The binder covers a mostly helical surface of a DUF7344 domain-containing protein from Halohasta. One helix supplies most of this patch, presenting histidines, glutamines and nonpolar side chains, with arginines and a lysine around the edges. The binder is a 65-residue minibinder that meets it with two helices.

Target sequence: MSNSHPPTQTDASTLLTDTIRRRICSILTDPDPPVSERDLAGELAARCLDTPANEITPDQRQQQLIQLHHHQLPKLADYGLVTYDQSMRTVSITDAGREALAAVSDGQQNPRAAVTVTN

Starting binder sequence: PLTEDELFDKGMDEMDKIFNEKKAEYKELLAGEDVADSDIYDITYNANQPEYKKLIAEFVAALNA

A model of the two together, with the target as the first chain:
Amino acid sequence: MSNSHPPTQTDASTLLTDTIRRRICSILTDPDPPVSERDLAGELAARCLDTPANEITPDQRQQQLIQLHHHQLPKLADYGLVTYDQSMRTVSITDAGREALAAVSDGQQNPRAAVTVTN
Amino acid sequence: PLTEDELFDKGMDEMDKIFNEKKAEYKELLAGEDVADSDIYDITYNANQPEYKKLIAEFVAALNA
């Protein structure tokens, strides 16, 4: 179904097909904004390692913090899905980010079931 | 003695310094290439993995000192 509406929504949803970026946005929907980058790093590490947040080691948090600070958050902010204040080291999800996450989350009802993890 | 939070902040400042130096190097090296600015950012992040591992190890050592 081709429409003349802006392509920004489609591009934003494509960005969240990445598991890490989807987890980042999911974490940001629960707490009151703005969320500290350090807290986000700990929660992301917990989700990625399937480990309680209070058991995340300093090096595990630092690994996620590097990825957020130098890679994922700048990318998400560039597409308008989050507001990333690098000087204050805080992050807030935008309305566009919430909409993009909801669109990808519809995927569990989506017949994407033909796409399986084979590798 | 520095707290865990102060060591995190110091570690981040050091990582920013290293990242920005490498990004400037790649931006100059790839100036004649058809490479978008956002791709230089991705390339720099991926190339910095050895430095990130060193910084993390130093950070953990400082916490345990």
């Amino acid at each position: 179904m081709s429409n003349s509406h802006p392509p920004t929504q489609t591009d934003a949803s494509t960005l969240l097909t990445d598991t890490i970026r989807r987890r980042i946005c999911s974490i940001l929907t629960d707490p009151d904004p703005p969320v500290s980058e350090r807290d986000l790093a700990g929660e992301l590490a917990a989700r990625c390692l399937d480990t309680p947040a209070n058991e995340i080691t300093p090096d595990q948090r630092q690994q996620q913090l590097i990825q957020l600070h130098h890679h994922q958050l700048p990318k998400l902010a560039d597409y308008g899905l989050v507001t990333y204040d690098q000087s204050m080291r805080t992050v807030s999800i935008t309305d566009a980010g919430r909409e993009a996450l909801a669109a990808v989350s519809d995927g569990q009802q989506n017949p994407r079931a033909a796409v399986t993890v084979t590798n | 003695p520095l707290t865990e939070d102060e060591l995190f902040d110091k570690g981040m400042d050091e990582m920013d310094k290293i990242f920005n130096e490498k990004k400037a190097e790649y931006k100059e090296l790839l100036a004649g290439e058809d490479v978008a600015d956002s791709d230089i950012y991705d390339i720099t992040y991926n190339a910095n993995q050895p430095e990130y591992k060193k910084l993390i190890a130093e950070f953990v050592a400082a916490l345990n000192a």

All structures and binding effects described here are computed predictions, not measurements. Each trial modifies the running best, initially the starting binder, and is compared with it.

## Trial 1: A36S

What does A36S, in a binder loop, do?

The variant ranks about the same and is not kept. Neither alanine nor serine touches the target consistently here. Nearby, binder Ser38 gains a hydrogen bond to target Lys75, without evident benefit.

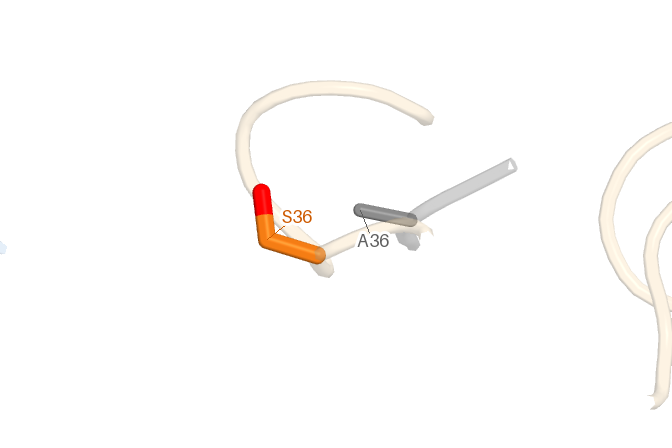
A36S, with no target residue near enough to draw; close-ups show old side chains in gray, new ones in orange and target residues in blue. These views use one predicted model apiece and draw its polar contacts as dashes; the text counts only contacts that most of the models share.

## Trial 2: Y41S

How does the binder fare with Y41S in its second helix?

Predicted binding is essentially unchanged, so tyrosine stays. Its ring lies against target His70 and Pro74, whereas serine only grazes His70. A new salt bridge from binder Asp39 to target Lys75 may compensate, or the ring may contribute little.

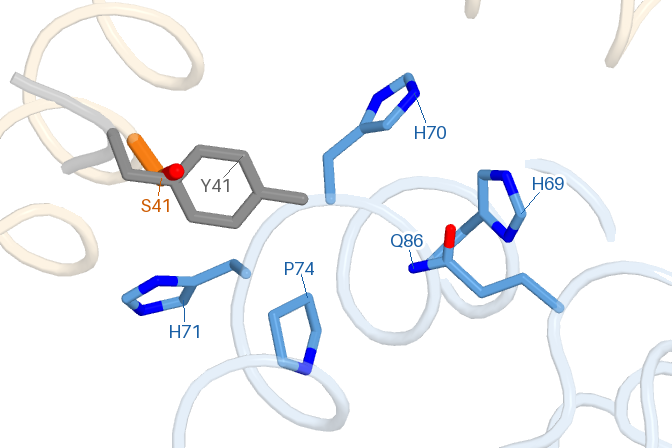
Y41S with target His69, His70, His71, Pro74 and Gln86.

## Trial 3: N46D

Does adding a negative charge to the second helix with N46D matter?

The ranking holds level, and the running best stands. Neither side chain has a lasting partner on the target. Binder Tyr45 loses contact with target Ile66, apparently at little cost.

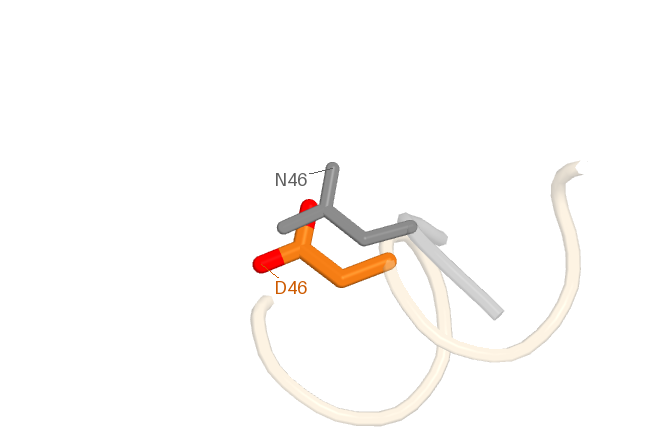
N46D, with no target residue close enough to show.

## Trial 4: D5L, D16I, I56P

What happens when D5L, D16I and I56P come together?

The variant ranks far lower and is dropped. In the running best, binder Asp5 pairs with target Arg38, Asp16 hydrogen-bonds to target His69 and His70, and Ile56 nestles among target Asp59, Gln62, Gln63 and Ile66. The variant cannot be placed reliably. Nonpolar replacements cannot make the aspartates' bonds, and proline may distort the second helix, but their shares are unknown.

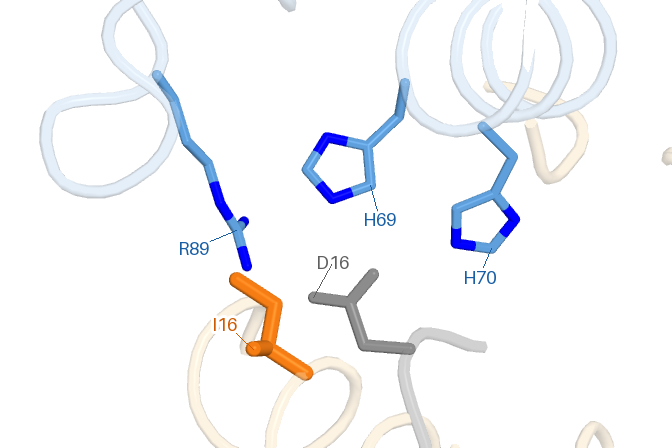
D16I, overlaid on the earlier pose, with target His69, His70 and Arg89.

## Trial 5: F8I

What follows from F8I in the first helix?

Computed binding stays about level, and phenylalanine is retained. The ring touches target Arg38, Pro58, Arg61 and Gln62, while isoleucine keeps only Arg38. A position with many neighbours can evidently tolerate a smaller hydrophobic side chain.

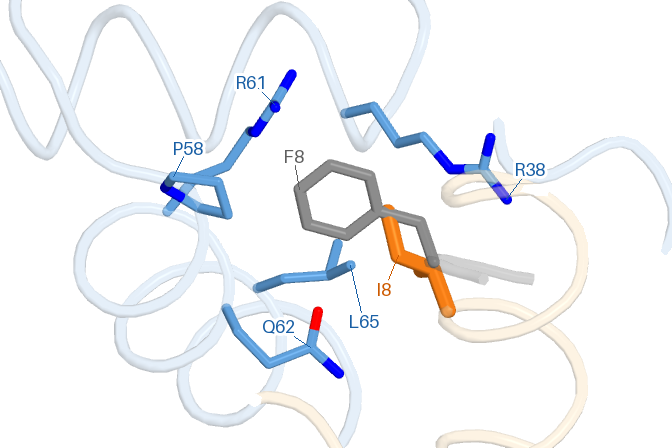
F8I with target Arg38, Pro58, Arg61, Gln62 and Leu65.

## Trial 6: D5E, D13F, Y52L

How do D5E, D13F and Y52L fare together?

The modelled interaction gets much weaker, and none is kept. Phenylalanine cannot reproduce binder Asp13's salt bridge to target Arg89. Binder Tyr52 rests against target Ile66 and His70 and hydrogen-bonds to the latter, which leucine cannot do. Glutamate preserves the charge facing target Arg38. With no trustworthy model of this complex, the cause remains open.

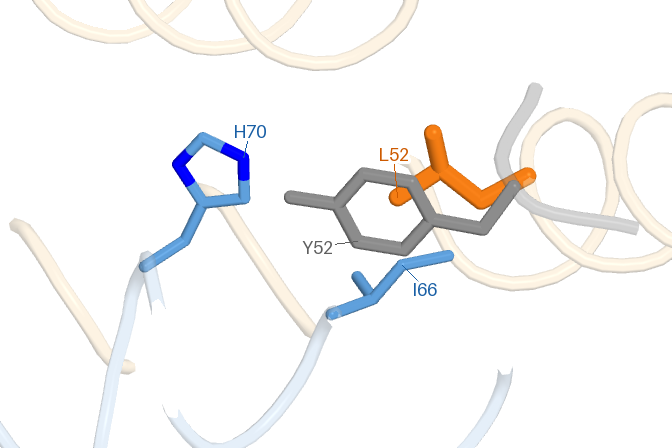
Y52L with target Ile66 and His70.

## Trial 7: D42H

What is the effect of D42H in the second helix?

It ranks much the same and is set aside. Binder Asp42 hydrogen-bonds to target His71 and pairs with Lys75, whereas histidine merely brushes His71. New contacts, including a salt bridge between binder Asp16 and target Arg89, may offset the loss.

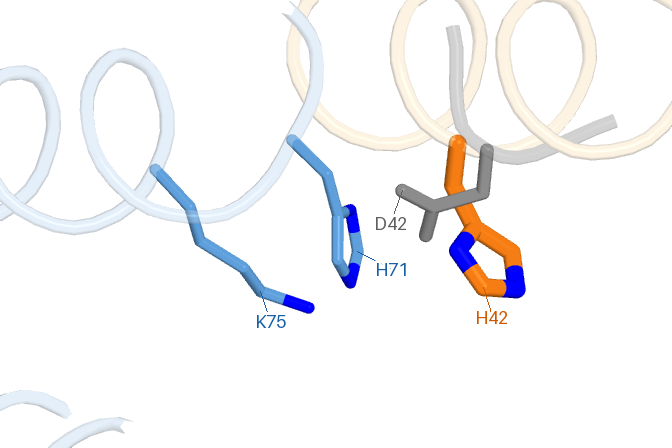
D42H with target His71 and Lys75.

## Trial 8: Y41I, Y45L, I56T

Where do Y41I, Y45L and I56T leave the design?

It is predicted to bind worse, so the running best stands. Binder Tyr45 normally covers target Ile66, Gln67 and His71, while Tyr41 and Ile56 sit toward opposite ends of that target helix. The variant's placement is uncertain. Since position 41 tolerates serine, the smaller side chains at 45 and 56 are likelier causes, though neither is isolated.

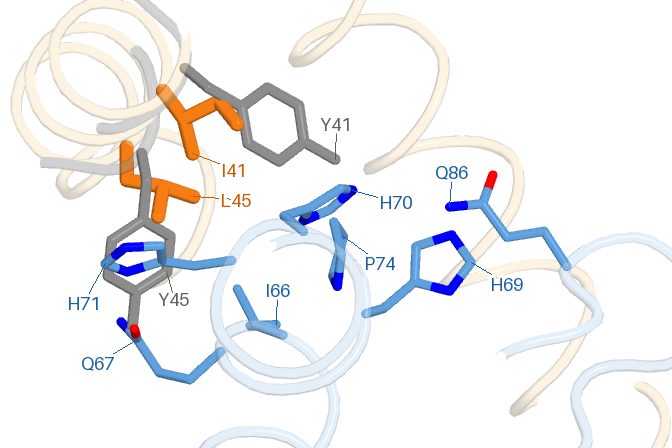
Y45L and Y41I with target Ile66, Gln67, His69, His70, His71, Pro74 and Gln86.

## Trial 9: F59M

What does F59M do near the end of the second helix?

The ranking hardly moves, and methionine is not adopted. Binder Phe59 leans on target Pro58 and Gln62; methionine keeps only Gln62. A flexible nonpolar chain seems an adequate stand-in for the plain ring.

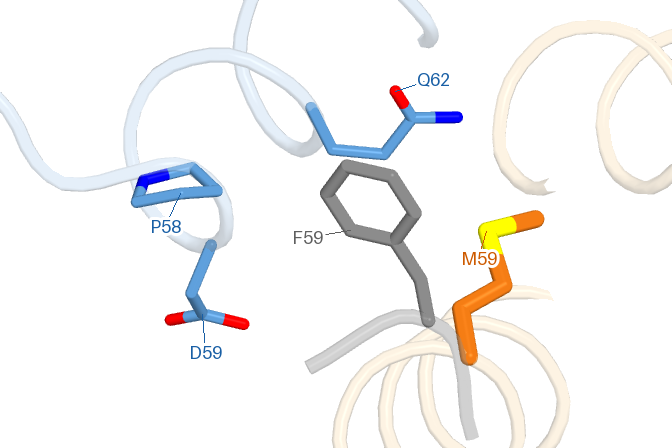
F59M with target Pro58, Asp59 and Gln62.

## Trial 10: F8D, F19A, Y52L

How does the binder respond to F8D, F19A and Y52L?

Computed binding goes down sharply, and the set is discarded. Binder Phe19 and Tyr52 both contact target His70, while Phe8 lies by target Pro58 and its neighbours. No dependable binding arrangement emerges. Removing these rings together probably strips away too much packing surface, but no single substitution can be blamed.

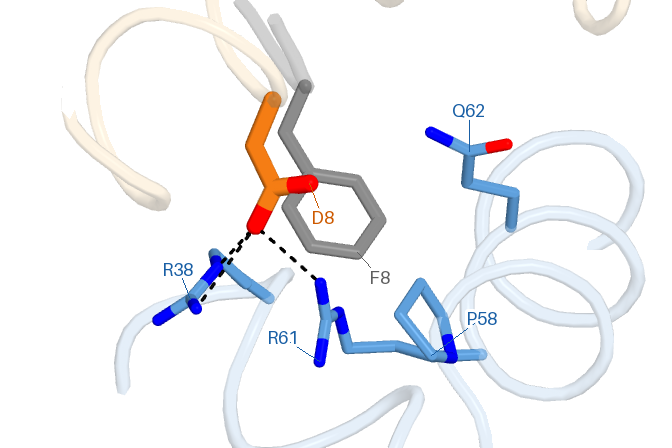
F8D with target Arg38, Pro58, Arg61 and Gln62.

## Trial 11: D13E, D16H, Y52F

What comes of combining D13E, D16H and Y52F?

The variant ranks lower and goes no further. Glutamate keeps the charge facing target Arg89, but histidine replaces binder Asp16, the partner of target His69 and His70, and phenylalanine lacks the hydroxyl that Tyr52 offers His70. Disturbed hydrogen bonding to these histidines is a plausible cause, though the modelled complex is too uncertain to confirm it.

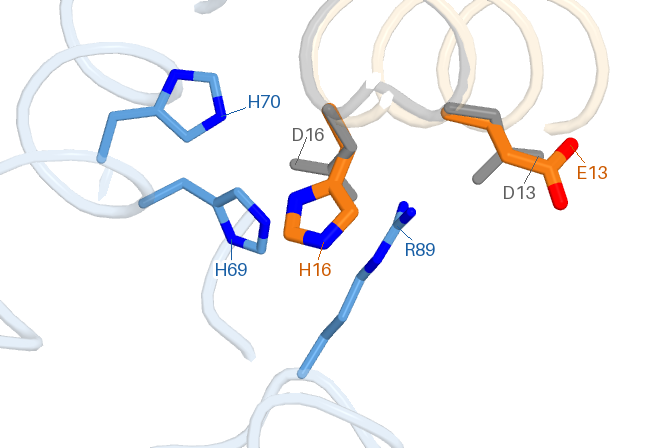
D16H and D13E, overlaid on the earlier pose, with target His69, His70 and Arg89.

## Trial 12: F19Y

What does F19Y change in the first helix?

The variant ranks higher and becomes the running best. Like phenylalanine, tyrosine lies against target His70, and it adds a hydrogen bond to that residue's backbone. Gaining a bond while keeping the ring probably helps. Elsewhere, binder Ser38 engages target Tyr79, Met15 moves from target Ile66 to His70, and Glu4 loses its salt bridge to target Arg61.

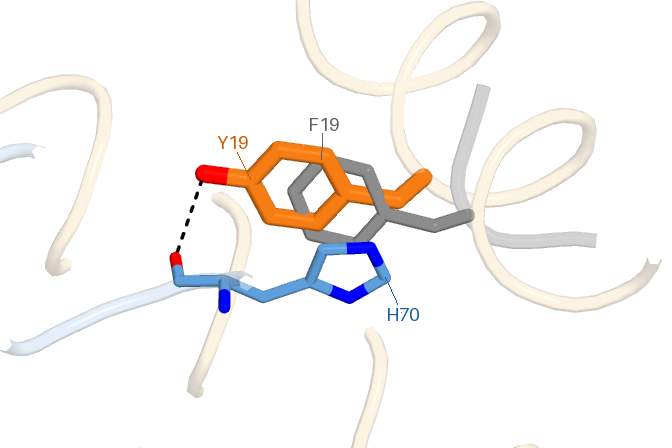
F19Y with target His70.

## Trial 13: Y45D

How does Y45D, in the second helix, compare?

It is predicted to bind far worse, so tyrosine stays. Binder Tyr45 lies across target Gln67 and His71; with aspartate, the binder has no convincing placement. A short, charged side chain probably cannot replace the broad ring and is costly to shield from water.

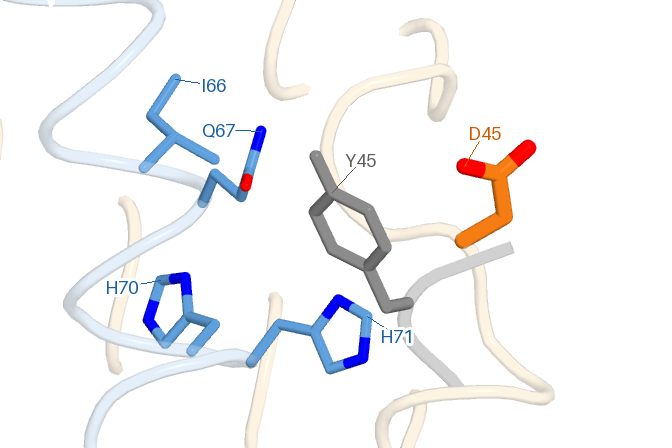
Y45D with target Ile66, Gln67, His70 and His71.

## Trial 14: F59Y

What happens with F59Y in the second helix?

The modelled interaction gets stronger, and tyrosine is carried forward. It keeps phenylalanine's contacts with target Pro58, Asp59 and Gln62 and adds a hydrogen bond to Arg61. Since methionine makes little difference here, the gain plausibly comes from a hydroxyl held within reach of the arginine.

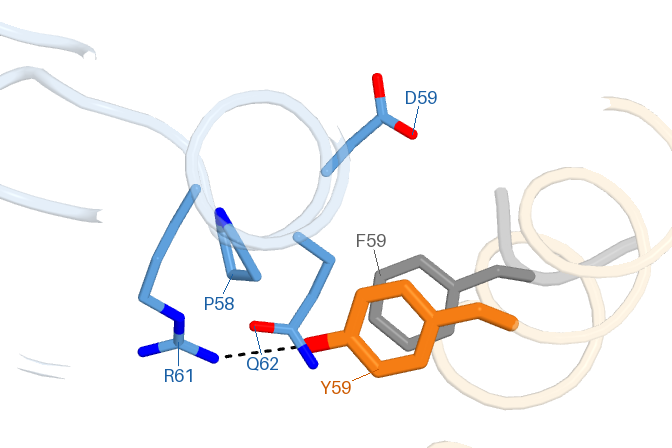
F59Y with target Pro58, Asp59, Arg61 and Gln62.

## Trial 15: Y19S, S38G, L63M

What do Y19S, S38G and L63M do jointly?

The design ranks much lower, leaving the running best in place. Serine at 19 still touches target His70 but loses the backbone hydrogen bond. Glycine gives up binder Ser38's bond to target Tyr79 and scarcely meets Tyr79 or Lys75. Methionine only skims target Pro58, where leucine sat snugly. Binder Tyr59 also loses its bond to target Arg61. Any of these losses could contribute.

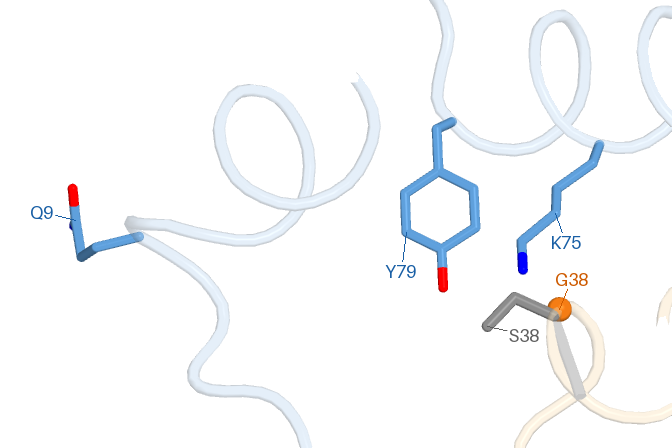
S38G with target Gln9, Lys75 and Tyr79.

## Trial 16: M15Y, Y19F, N48L

What is the result of M15Y, Y19F and N48L?

Computed binding goes up, and all three enter the running best. Binder Met15 only grazes target His70, whereas Tyr15 hydrogen-bonds to target Gln62 and rests against Ile66. Position 19 gives up its backbone bond but keeps its ring against target His70. Position 48 has no regular target contact before or after.

The binder also settles differently, bringing Met12 against target Leu65 and Arg89 and losing salt bridges to target Arg38 and Arg61. Tyr15 is an attractive explanation, but this trial cannot separate the substitutions.

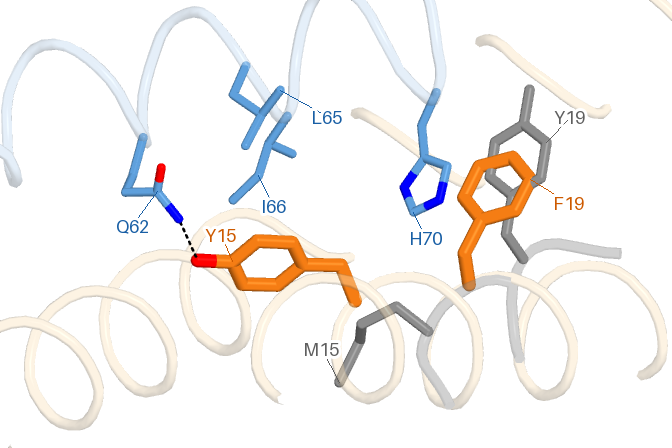
M15Y and Y19F with target Gln62, Leu65, Ile66 and His70.

## Trial 17: F19Q

How does F19Q affect the design?

The modelled interaction becomes far weaker, so phenylalanine remains. Glutamine still touches target His70 and even hydrogen-bonds to its backbone, as tyrosine does. However, binder Tyr15 loses its hold on target Gln62 and Ile66. The backbone bond alone seems insufficient: an aromatic ring at 19 may be what seats the first helix.

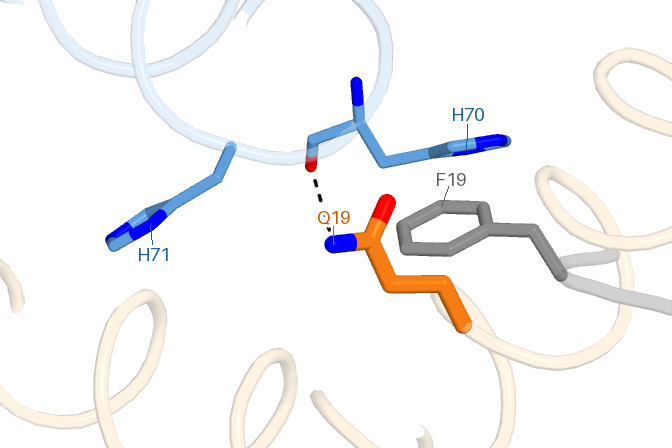
F19Q with target His70 and His71.

## Trial 18: D13E, Y52N, I56E

How do D13E, Y52N and I56E fare as a set?

The variant is predicted to bind much worse and is dropped. Binder Asp13 by now hardly reaches target Arg89, but Tyr52 and Ile56 both cover target Ile66. The new complex cannot be modelled with confidence. Polar replacements may leave Ile66 poorly covered, and Glu56 could repel target Asp59, though neither effect is tested alone.

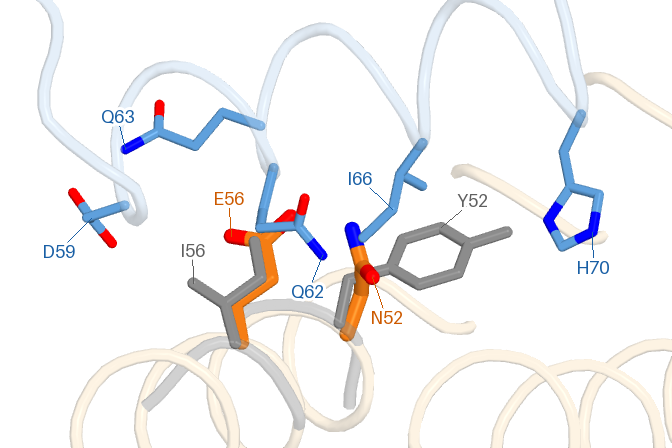
I56E and Y52N, overlaid on the earlier pose, with target Asp59, Gln62, Gln63, Ile66 and His70.

## Trial 19: Y15G

What does Y15G do in the first helix?

Computed binding falls steeply, and tyrosine is retained. Glycine loses the hydrogen bond to target Gln62 and the packing against Ile66, keeping only a faint contact with His70. Binder Phe8 also parts from target Gln62. This supports a real role for Tyr15, although glycine may additionally destabilize the helix.

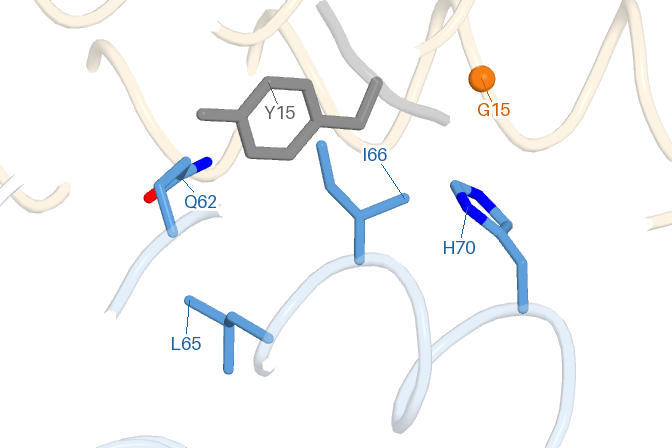
Y15G with target Gln62, Leu65, Ile66 and His70.

## The overall best

The design from trial 16 is the overall best, ranking far higher than the start with a confidently predicted interface. It carries M15Y, N48L and F59Y, while position 19 has returned to phenylalanine.

Final binder sequence: PLTEDELFDKGMDEYDKIFNEKKAEYKELLAGEDVADSDIYDITYNALQPEYKKLIAEYVAALNA

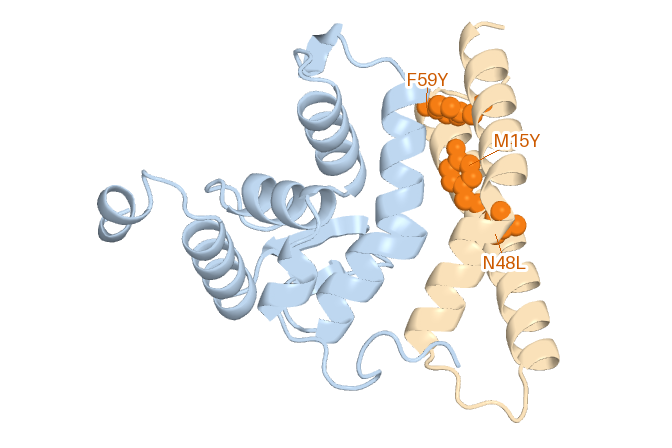
The final complex, with the target pale blue, the binder pale orange and side chains that differ from the start as orange spheres.

## What this target wants

The predictions favor aromatic side chains along the target helix running from Gln62 to His71. Binder Tyr15 meets target Gln62 and Ile66, phenylalanine or tyrosine at 19 lies against target His70, and Tyr45 covers target Gln67 and His71. Binder Tyr59 adds a hydrogen bond to target Arg61. Hydroxyls appear useful where they find a partner while the ring stays packed.

Binder Tyr52, Ile56 and Asp16 also look worth keeping, for covering target Ile66 and bonding to His69 and His70, although they are only changed in combinations. Binder Met12 packs against target Leu65, and Asp5 and Asp9 pair with target Arg38 and Arg89, but their individual worth is untested. Binder positions 8, 36, 41, 42 and 46 each tolerate the single substitution tried.

The predictions disfavor glycine at binder position 15, glutamine at 19 and aspartate at 45, and they suggest avoiding proline in the second helix or the removal of several packing side chains at once.